# Tuning an antibody against a molybdopterin synthase subunit

The target is the molybdopterin synthase sulfur carrier subunit from Ectothiorhodospiraceae: MELELHGVLSEAAGRERMELGVAPGERVADVLERLGAEVPELVPHLARVACAVGDTLVPRATVLEGNERLALLPPVSGG

The starting binder is an antibody Fv: VH: EVQLVQSGAEVKKPGSSVKVSCKASGYTFRNYDISWVRQAPGQGLEWMGEIFLLYNMAYYAQKFQGRVTITADESTSTAYMELSSLRSEDTAVYYCARVNPYTNSFDYWGQGTLVTVSS VL: NFMLTQPHSVSESPGKTVTISCTRSSGSIGYNSVQWYQQRPGSAPTTVIYRYDQRPSGVPDRFSGSIDSSSNSASLTISGLKTEDEADYYCQSDDYALGITVFGGGTKLTVL

Modelled complex:
Amino acid sequence: MELELHGVLSEAAGRERMELGVAPGERVADVLERLGAEVPELVPHLARVACAVGDTLVPRATVLEGNERLALLPPVSGG
Amino acid sequence: EVQLVQSGAEVKKPGSSVKVSCKASGYTFRNYDISWVRQAPGQGLEWMGEIFLLYNMAYYAQKFQGRVTITADESTSTAYMELSSLRSEDTAVYYCARVNPYTNSFDYWGQGTLVTVSS
Amino acid sequence: NFMLTQPHSVSESPGKTVTISCTRSSGSIGYNSVQWYQQRPGSAPTTVIYRYDQRPSGVPDRFSGSIDSSSNSASLTISGLKTEDEADYYCQSDDYALGITVFGGGTKLTVL
């Protein structure tokens, strides 16, 4: 699954895109937990991001198939 | 200067609903989340939920899921919290607070709105 | 969901040092920043520490914060206690995966 990191997230991670292996049945929340463990620099920002699957904003309880594109959108658009 | 000004105190009967307003000024409203936190008399702070204004999404504490609705009107820079099916244990001061995304803190608070639920 | 547990009350004499603990029930204390708020009677809370150990402008340097991963806890330390420090203190943290926020139960600090 491809992650898109926007705004302050891309600055903190030093990249705009990354790949994570996601199994069917995992939720967006599970992906965020693993992302924070793998890229600790993101953790200060992850509590307040919006999540989008295929350009649609989704709740963190959303169940994934594992082949989606997940965008993480910070609360500020950047300065 | 940043200000959050809440609506006035309310007295409600059990089973009714209350809607508290929080008018923001002094900053770009849609760029900051607004959280709602309540405090029963002599008790601690209890987070109820938060609206993510940039994307118009709300998140709720599990305890309030199904009874609370948090909304906002960008044209008036006003957030709202509505709590339904009121009970006496909902008697509390209700605060709105602005969330600072860089510090993860509630950096500005409204003055609080006392909601009293009594028969 | 997780809980943040604080002592119900603490007391200490002026000029002394007090430490208020905040223990997280699940998930690592180090993965979700901890904030501390001071609340005086009849007033809204104000931030005294954010992101574990950072002070907002205007907060005296006698307020400090720390974490201890082995006990899964955060601490607020107030040195050189003054009578004006008498207040309720709350820790707060998040679950960054679920996007929820939790306050600790609060600690009443008495300065005798």

Binder residues are marked HC (heavy chain) or LC (light chain) and numbered sequentially along each chain. Every structure and outcome here is a computed prediction, untested by experiment.

At the site, target R48 forms salt bridges with HC E50 and LC D94. The light chain's CDR3 loop lays LC Y96 against a helical patch comprising target E33, G36, V43 and L46. The heavy chain's CDR2 loop covers a largely nonpolar surface around target A50, L57 to P59, and L73 to V76. Each mutant is built from and compared with the incumbent, the best design so far.

1. Is HC F52R a downgrade from the starting design? Yes, a large predicted downgrade. HC F52 rests against target R48, V49, A50 and P75, and with arginine there, no reliable binding pose emerges. A positive charge probably sits badly on nonpolar surface beside target R48. The substitution is dropped.

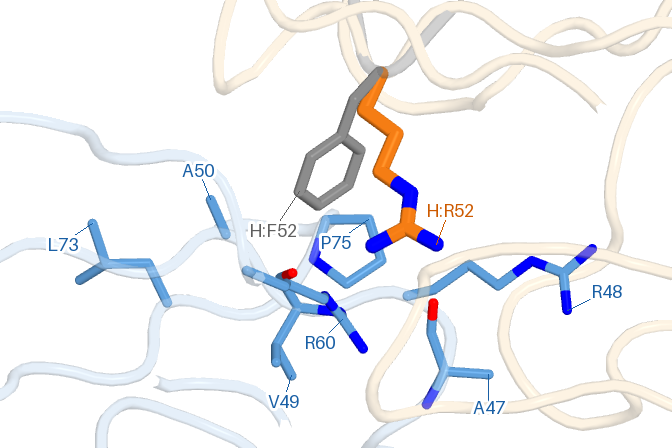
HC F52R overlaid on the earlier pose near target R48, A50 and P75, with the old side chain gray, the new one orange and target residues blue. Throughout, dashed lines are the polar contacts of just the one model drawn; the text counts only contacts that most of the models share.

2. Should you prioritize LC A97W when choosing binders to make? No, predicted binding falls. The small LC A97 sits against target E33, while the tryptophan mutant cannot be placed with confidence. There may be too little room beside the helix for an indole ring, and alanine stays.

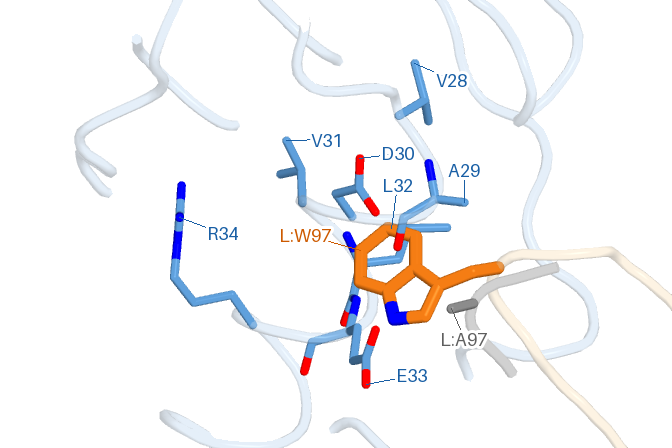
LC A97W overlaid on the earlier pose near target A29, L32 and E33.

3. Does HC N31L + LC Y31D raise, lower or preserve binding? It lowers predicted binding sharply. HC N31 only grazes target P75 and V76, and LC Y31 just brushes target V43, yet the mutant has no dependable pose. Such faint contacts do not explain the loss, and neither substitution can be singled out. Both are discarded.

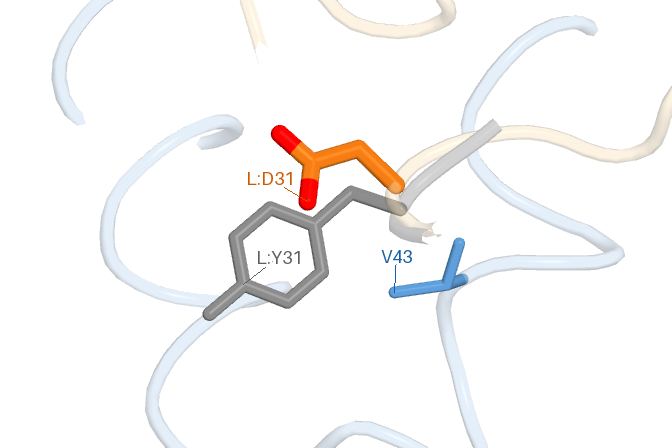
LC Y31D overlaid on the earlier pose beside target V43.

4. Does binding drop with HC N104D + LC G99A? No, it is predicted to hold about steady. HC N104 hydrogen-bonds to the backbone of target P44, whereas aspartate makes no lasting contact. LC G99 hardly reaches the target, while alanine settles against target R60. Elsewhere, the heavy chain loses some packing on target V49, A50 and L57. Gains and losses may cancel, and the incumbent stays.

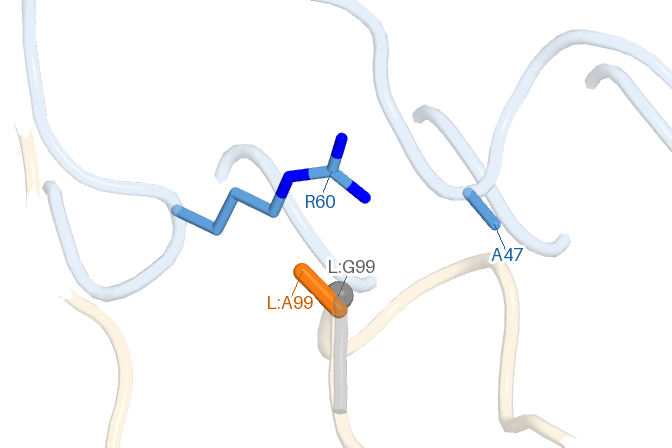
LC G99A with target A47 and R60.

5. Would HC V99A + LC Y96R lose grip on the target? Yes, its modelled grip loosens greatly. HC V99 touches target R48, while LC Y96 spreads across the helical patch and hydrogen-bonds to the backbone of target E33. The mutant yields no trustworthy pose and is set aside. Losing the ring is a plausible cause, though shortening the valine may contribute.

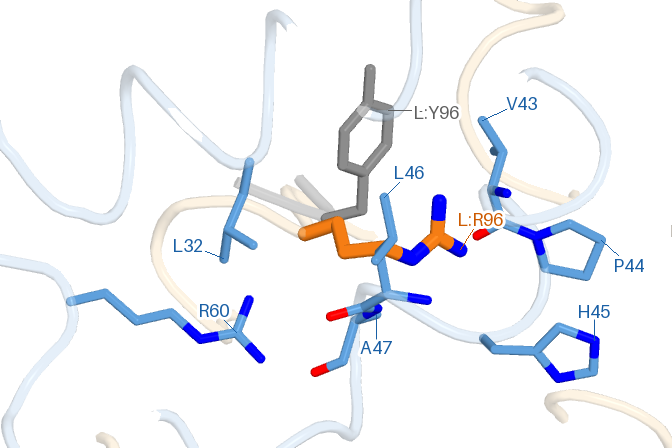
LC Y96R overlaid on the earlier pose near target V43, L46 and A47.

6. Should HC N31R + HC F52R count as a downgrade? Yes, a severe one by prediction. Arginines replace a glancing contact with target P75 and V76 and the ring over target A50, leaving the pose uncertain. HC F52R already does great harm alone, so this says little about HC N31R. Neither is kept.

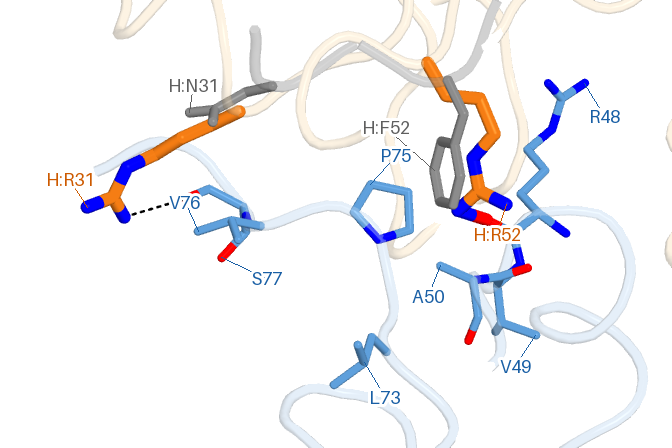
HC N31R + HC F52R with target R48, A50, P75 and V76.

7. Does HC R30N + HC Y102K deserve priority? Yes, predicted binding rises. HC R30 skims target P75 and HC Y102 leans on target V76, but neither replacement holds a steady contact. HC V99 also loses touch with target R48. The contacts do not account for the gain or show which substitution supplies it. Both carry forward in the new incumbent.

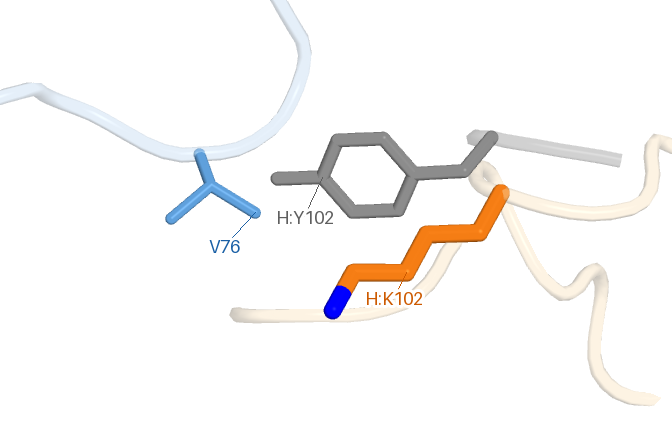
HC Y102K with target V76.

8. Does LC Y96F strengthen, weaken or preserve binding? It weakens predicted binding. Phenylalanine keeps the packing on the helical patch and the bond from its own backbone to target R60. Without a hydroxyl, however, it loses the hydrogen bond to the backbone of target E33. Elsewhere, HC V99 regains target R48 and HC Y55 leaves target L57. The missing bond is the likeliest cost, and tyrosine stays.

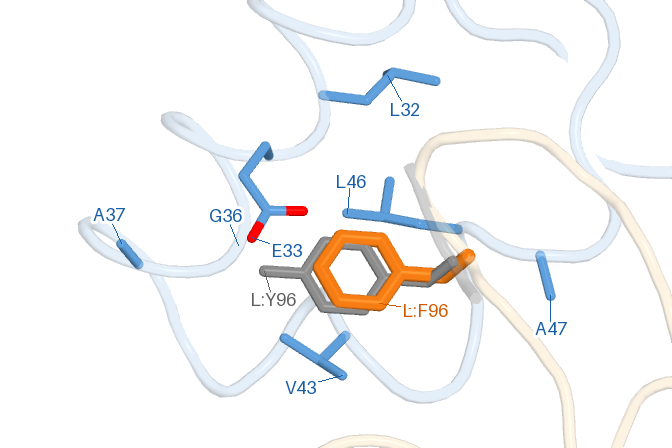
LC Y96F with target E33, G36, V43 and L46.

9. Does binding drop with HC Y55M + LC A97Y? Yes, it is predicted to drop steeply. HC Y55 covers target A50, L57 and L73, and LC A97 now nestles against target L32 and E33. The mutant finds no convincing pose and is rejected. Crowding at LC position 97 would fit the tryptophan result, but the loss of the heavy-chain ring could matter too.

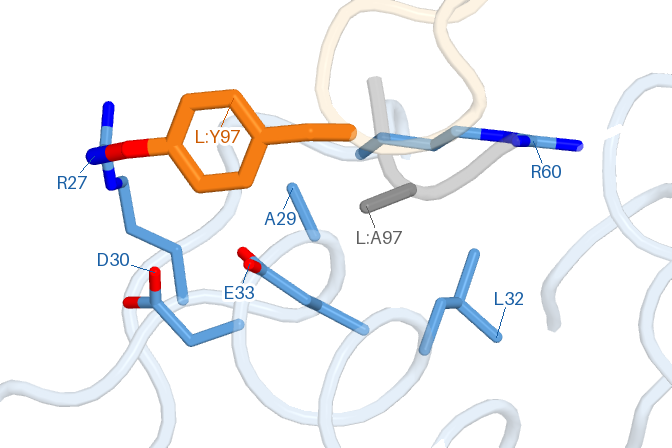
LC A97Y with target A29, L32, E33 and R60.

10. If LC Y96T were made, would it lose grip? Yes, its grip is expected to loosen greatly. No reliable pose remains, and the incumbent stands. Threonine has a hydroxyl, but is probably too short to reach the backbone of target E33 or cover target G36, V43 and L46 as tyrosine does.

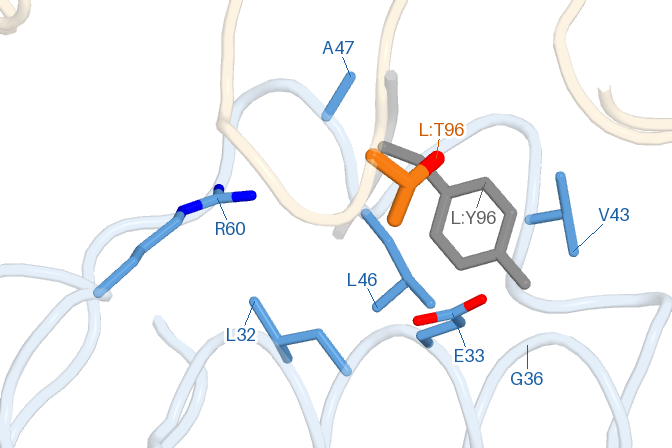
LC Y96T with target E33, G36, V43 and L46.

11. Is LC Y96N a step down from the incumbent? Yes, a big predicted step down. Asparagine can form hydrogen bonds but lacks the broad face that tyrosine presents to the helical patch, and the pose is unresolved. Since phenylalanine costs less than threonine or asparagine, the ring appears to matter in its own right. Tyrosine is retained.

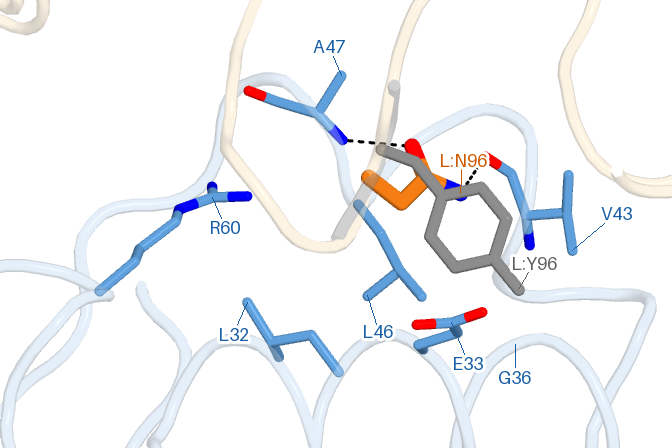
LC Y96N with target E33, V43, L46 and A47.

12. Should LC G99D move up the queue for making? No, computed binding falls a long way. LC G99 lies just within reach of target A47 and R60. Aspartate might seem a natural partner for that arginine, but no credible pose results. Alanine is tolerated here alongside HC N104D, so aspartate's greater size or its charge may be the trouble. Glycine stays.

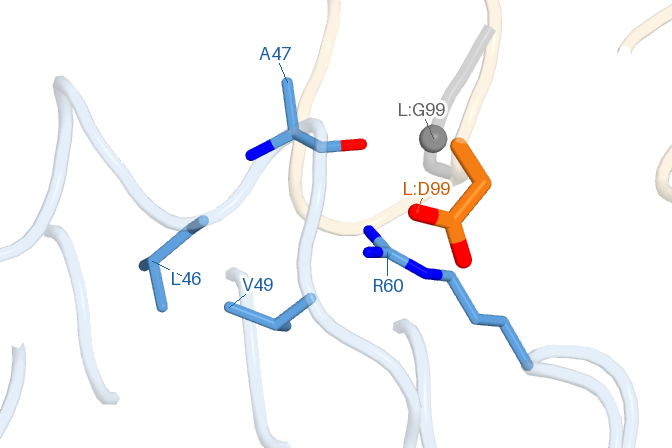
LC G99D overlaid on the earlier pose near target A47 and R60.

13. Does HC F52L raise, lower or preserve binding? It raises predicted binding substantially. The incumbent's phenylalanine touches target V49, A50 and P75, while leucine keeps only target A50. Around it, HC Y55 gains packing on target P74, HC V99 returns to target R48, and HC N104 hydrogen-bonds to that arginine. HC M57 and HC P101 lose target L57 and P75, respectively. A smaller side chain that remains nonpolar may let neighboring residues seat better. This mutant becomes the incumbent.

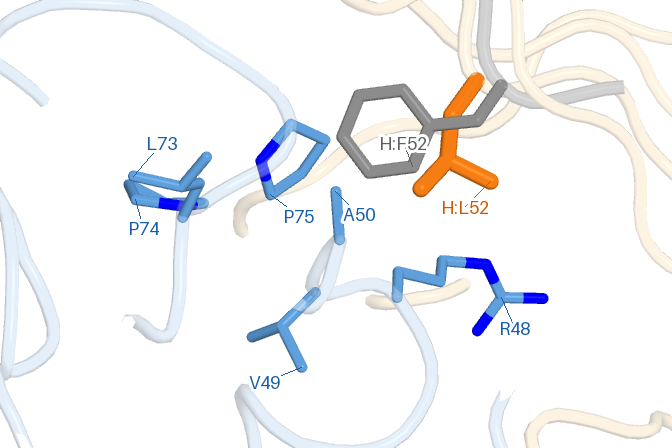
HC F52L with target R48, V49, A50 and P75.

14. Does binding fall with HC L52R + HC N104D? Yes, it falls heavily in the model. Arginine gives up leucine's contact with target A50 and hydrogen-bonds to the backbone of target A47, bringing its charge close to target R48 and R60. Aspartate loses asparagine's bonds to target P44 and R48, and LC T101 also lets go of target R48. Repulsion would fit the earlier arginine results, though the two substitutions are not separated here. Neither is kept.

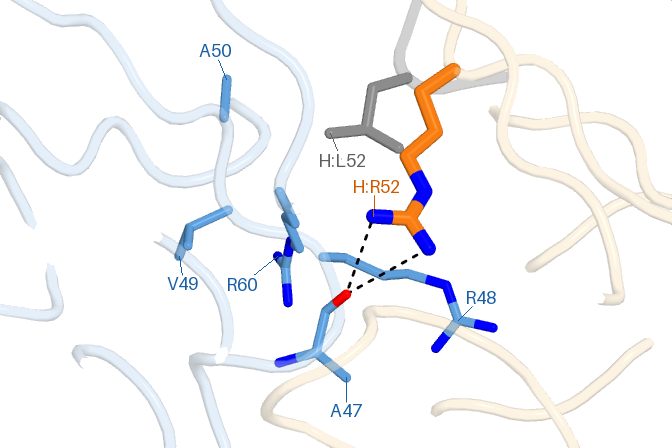
HC L52R with target A47, R48, A50 and R60.

15. Would HC E50Y + LC Y96M loosen the binder's hold? Yes, its predicted hold is much weaker. The pair removes the salt bridge from HC E50 to target R48 along with the ring and hydroxyl of LC Y96, and the complex cannot be modelled confidently. Either loss could be responsible. The incumbent is unchanged.

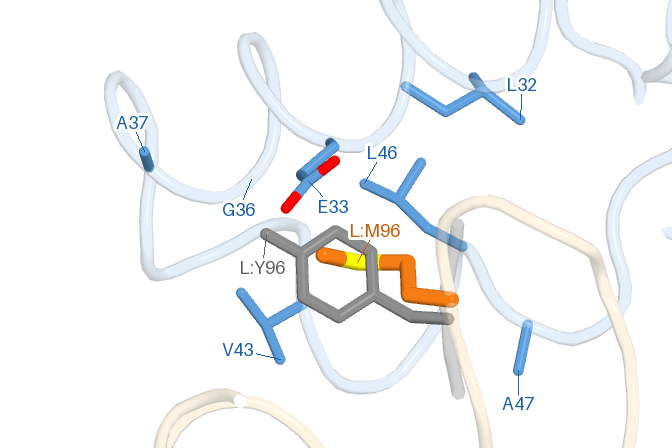
LC Y96M with target E33, G36, V43 and L46.

16. Is HC M57F a downgrade? No, it is a predicted upgrade. In the incumbent, HC M57 meets only target V58, whereas phenylalanine spans target L57, V58 and P59. HC Y59 also gains a hydrogen bond to target R60. A broad, rigid ring probably covers this nonpolar loop better than flexible methionine, and the substitution is kept.

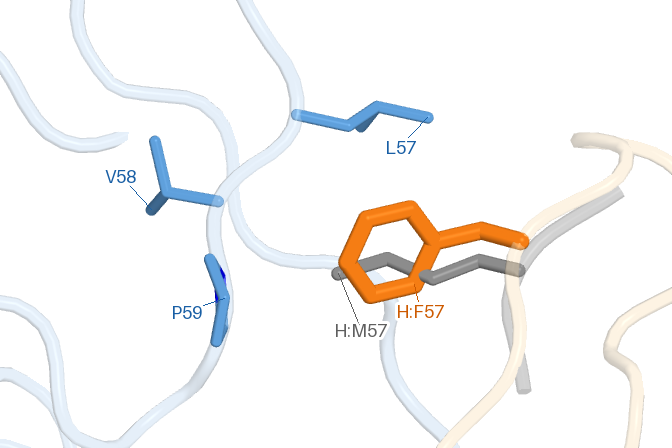
HC M57F with target L57, V58 and P59.

The best design overall carries HC R30N + HC F52L + HC M57F + HC Y102K. It is predicted to bind far better than the start, with a confidently modelled interface.

Its sequence is: VH: EVQLVQSGAEVKKPGSSVKVSCKASGYTFNNYDISWVRQAPGQGLEWMGEILLLYNFAYYAQKFQGRVTITADESTSTAYMELSSLRSEDTAVYYCARVNPKTNSFDYWGQGTLVTVSS VL: NFMLTQPHSVSESPGKTVTISCTRSSGSIGYNSVQWYQQRPGSAPTTVIYRYDQRPSGVPDRFSGSIDSSSNSASLTISGLKTEDEADYYCQSDDYALGITVFGGGTKLTVL

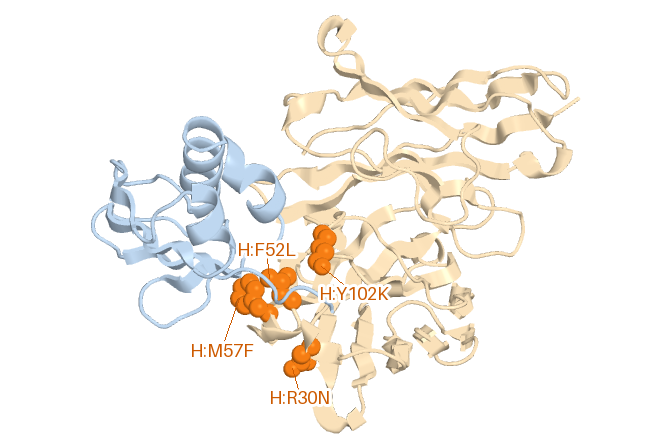
The final complex, with the target pale blue, the binder pale orange and side chains that differ from the start as orange spheres.

What does this target want from a binder? The predictions favor an acidic, polar setting for target R48, with salt bridges from HC E50 and LC D94 and hydrogen bonds from HC N104 and LC T101, although none of these is varied alone. On the helical patch they favor tyrosine at LC 96, apparently for both its ring and its hydroxyl.

On the nonpolar surface, the preferred size depends on position: leucine at HC 52 over target A50, and phenylalanine at HC 57 along target L57 to P59. HC Y55 adds packing on target L73 and P74, and HC Y59 bonds to target R60. HC R30N + HC Y102K is favored as a pair, for reasons the contacts leave open.

The predictions argue against arginine at HC 52, bulky aromatics at LC 97, aspartate at LC 99 and replacing LC Y96. They also urge care at the rim, where HC N31L + LC Y31D is costly even though the original residues scarcely touch the target.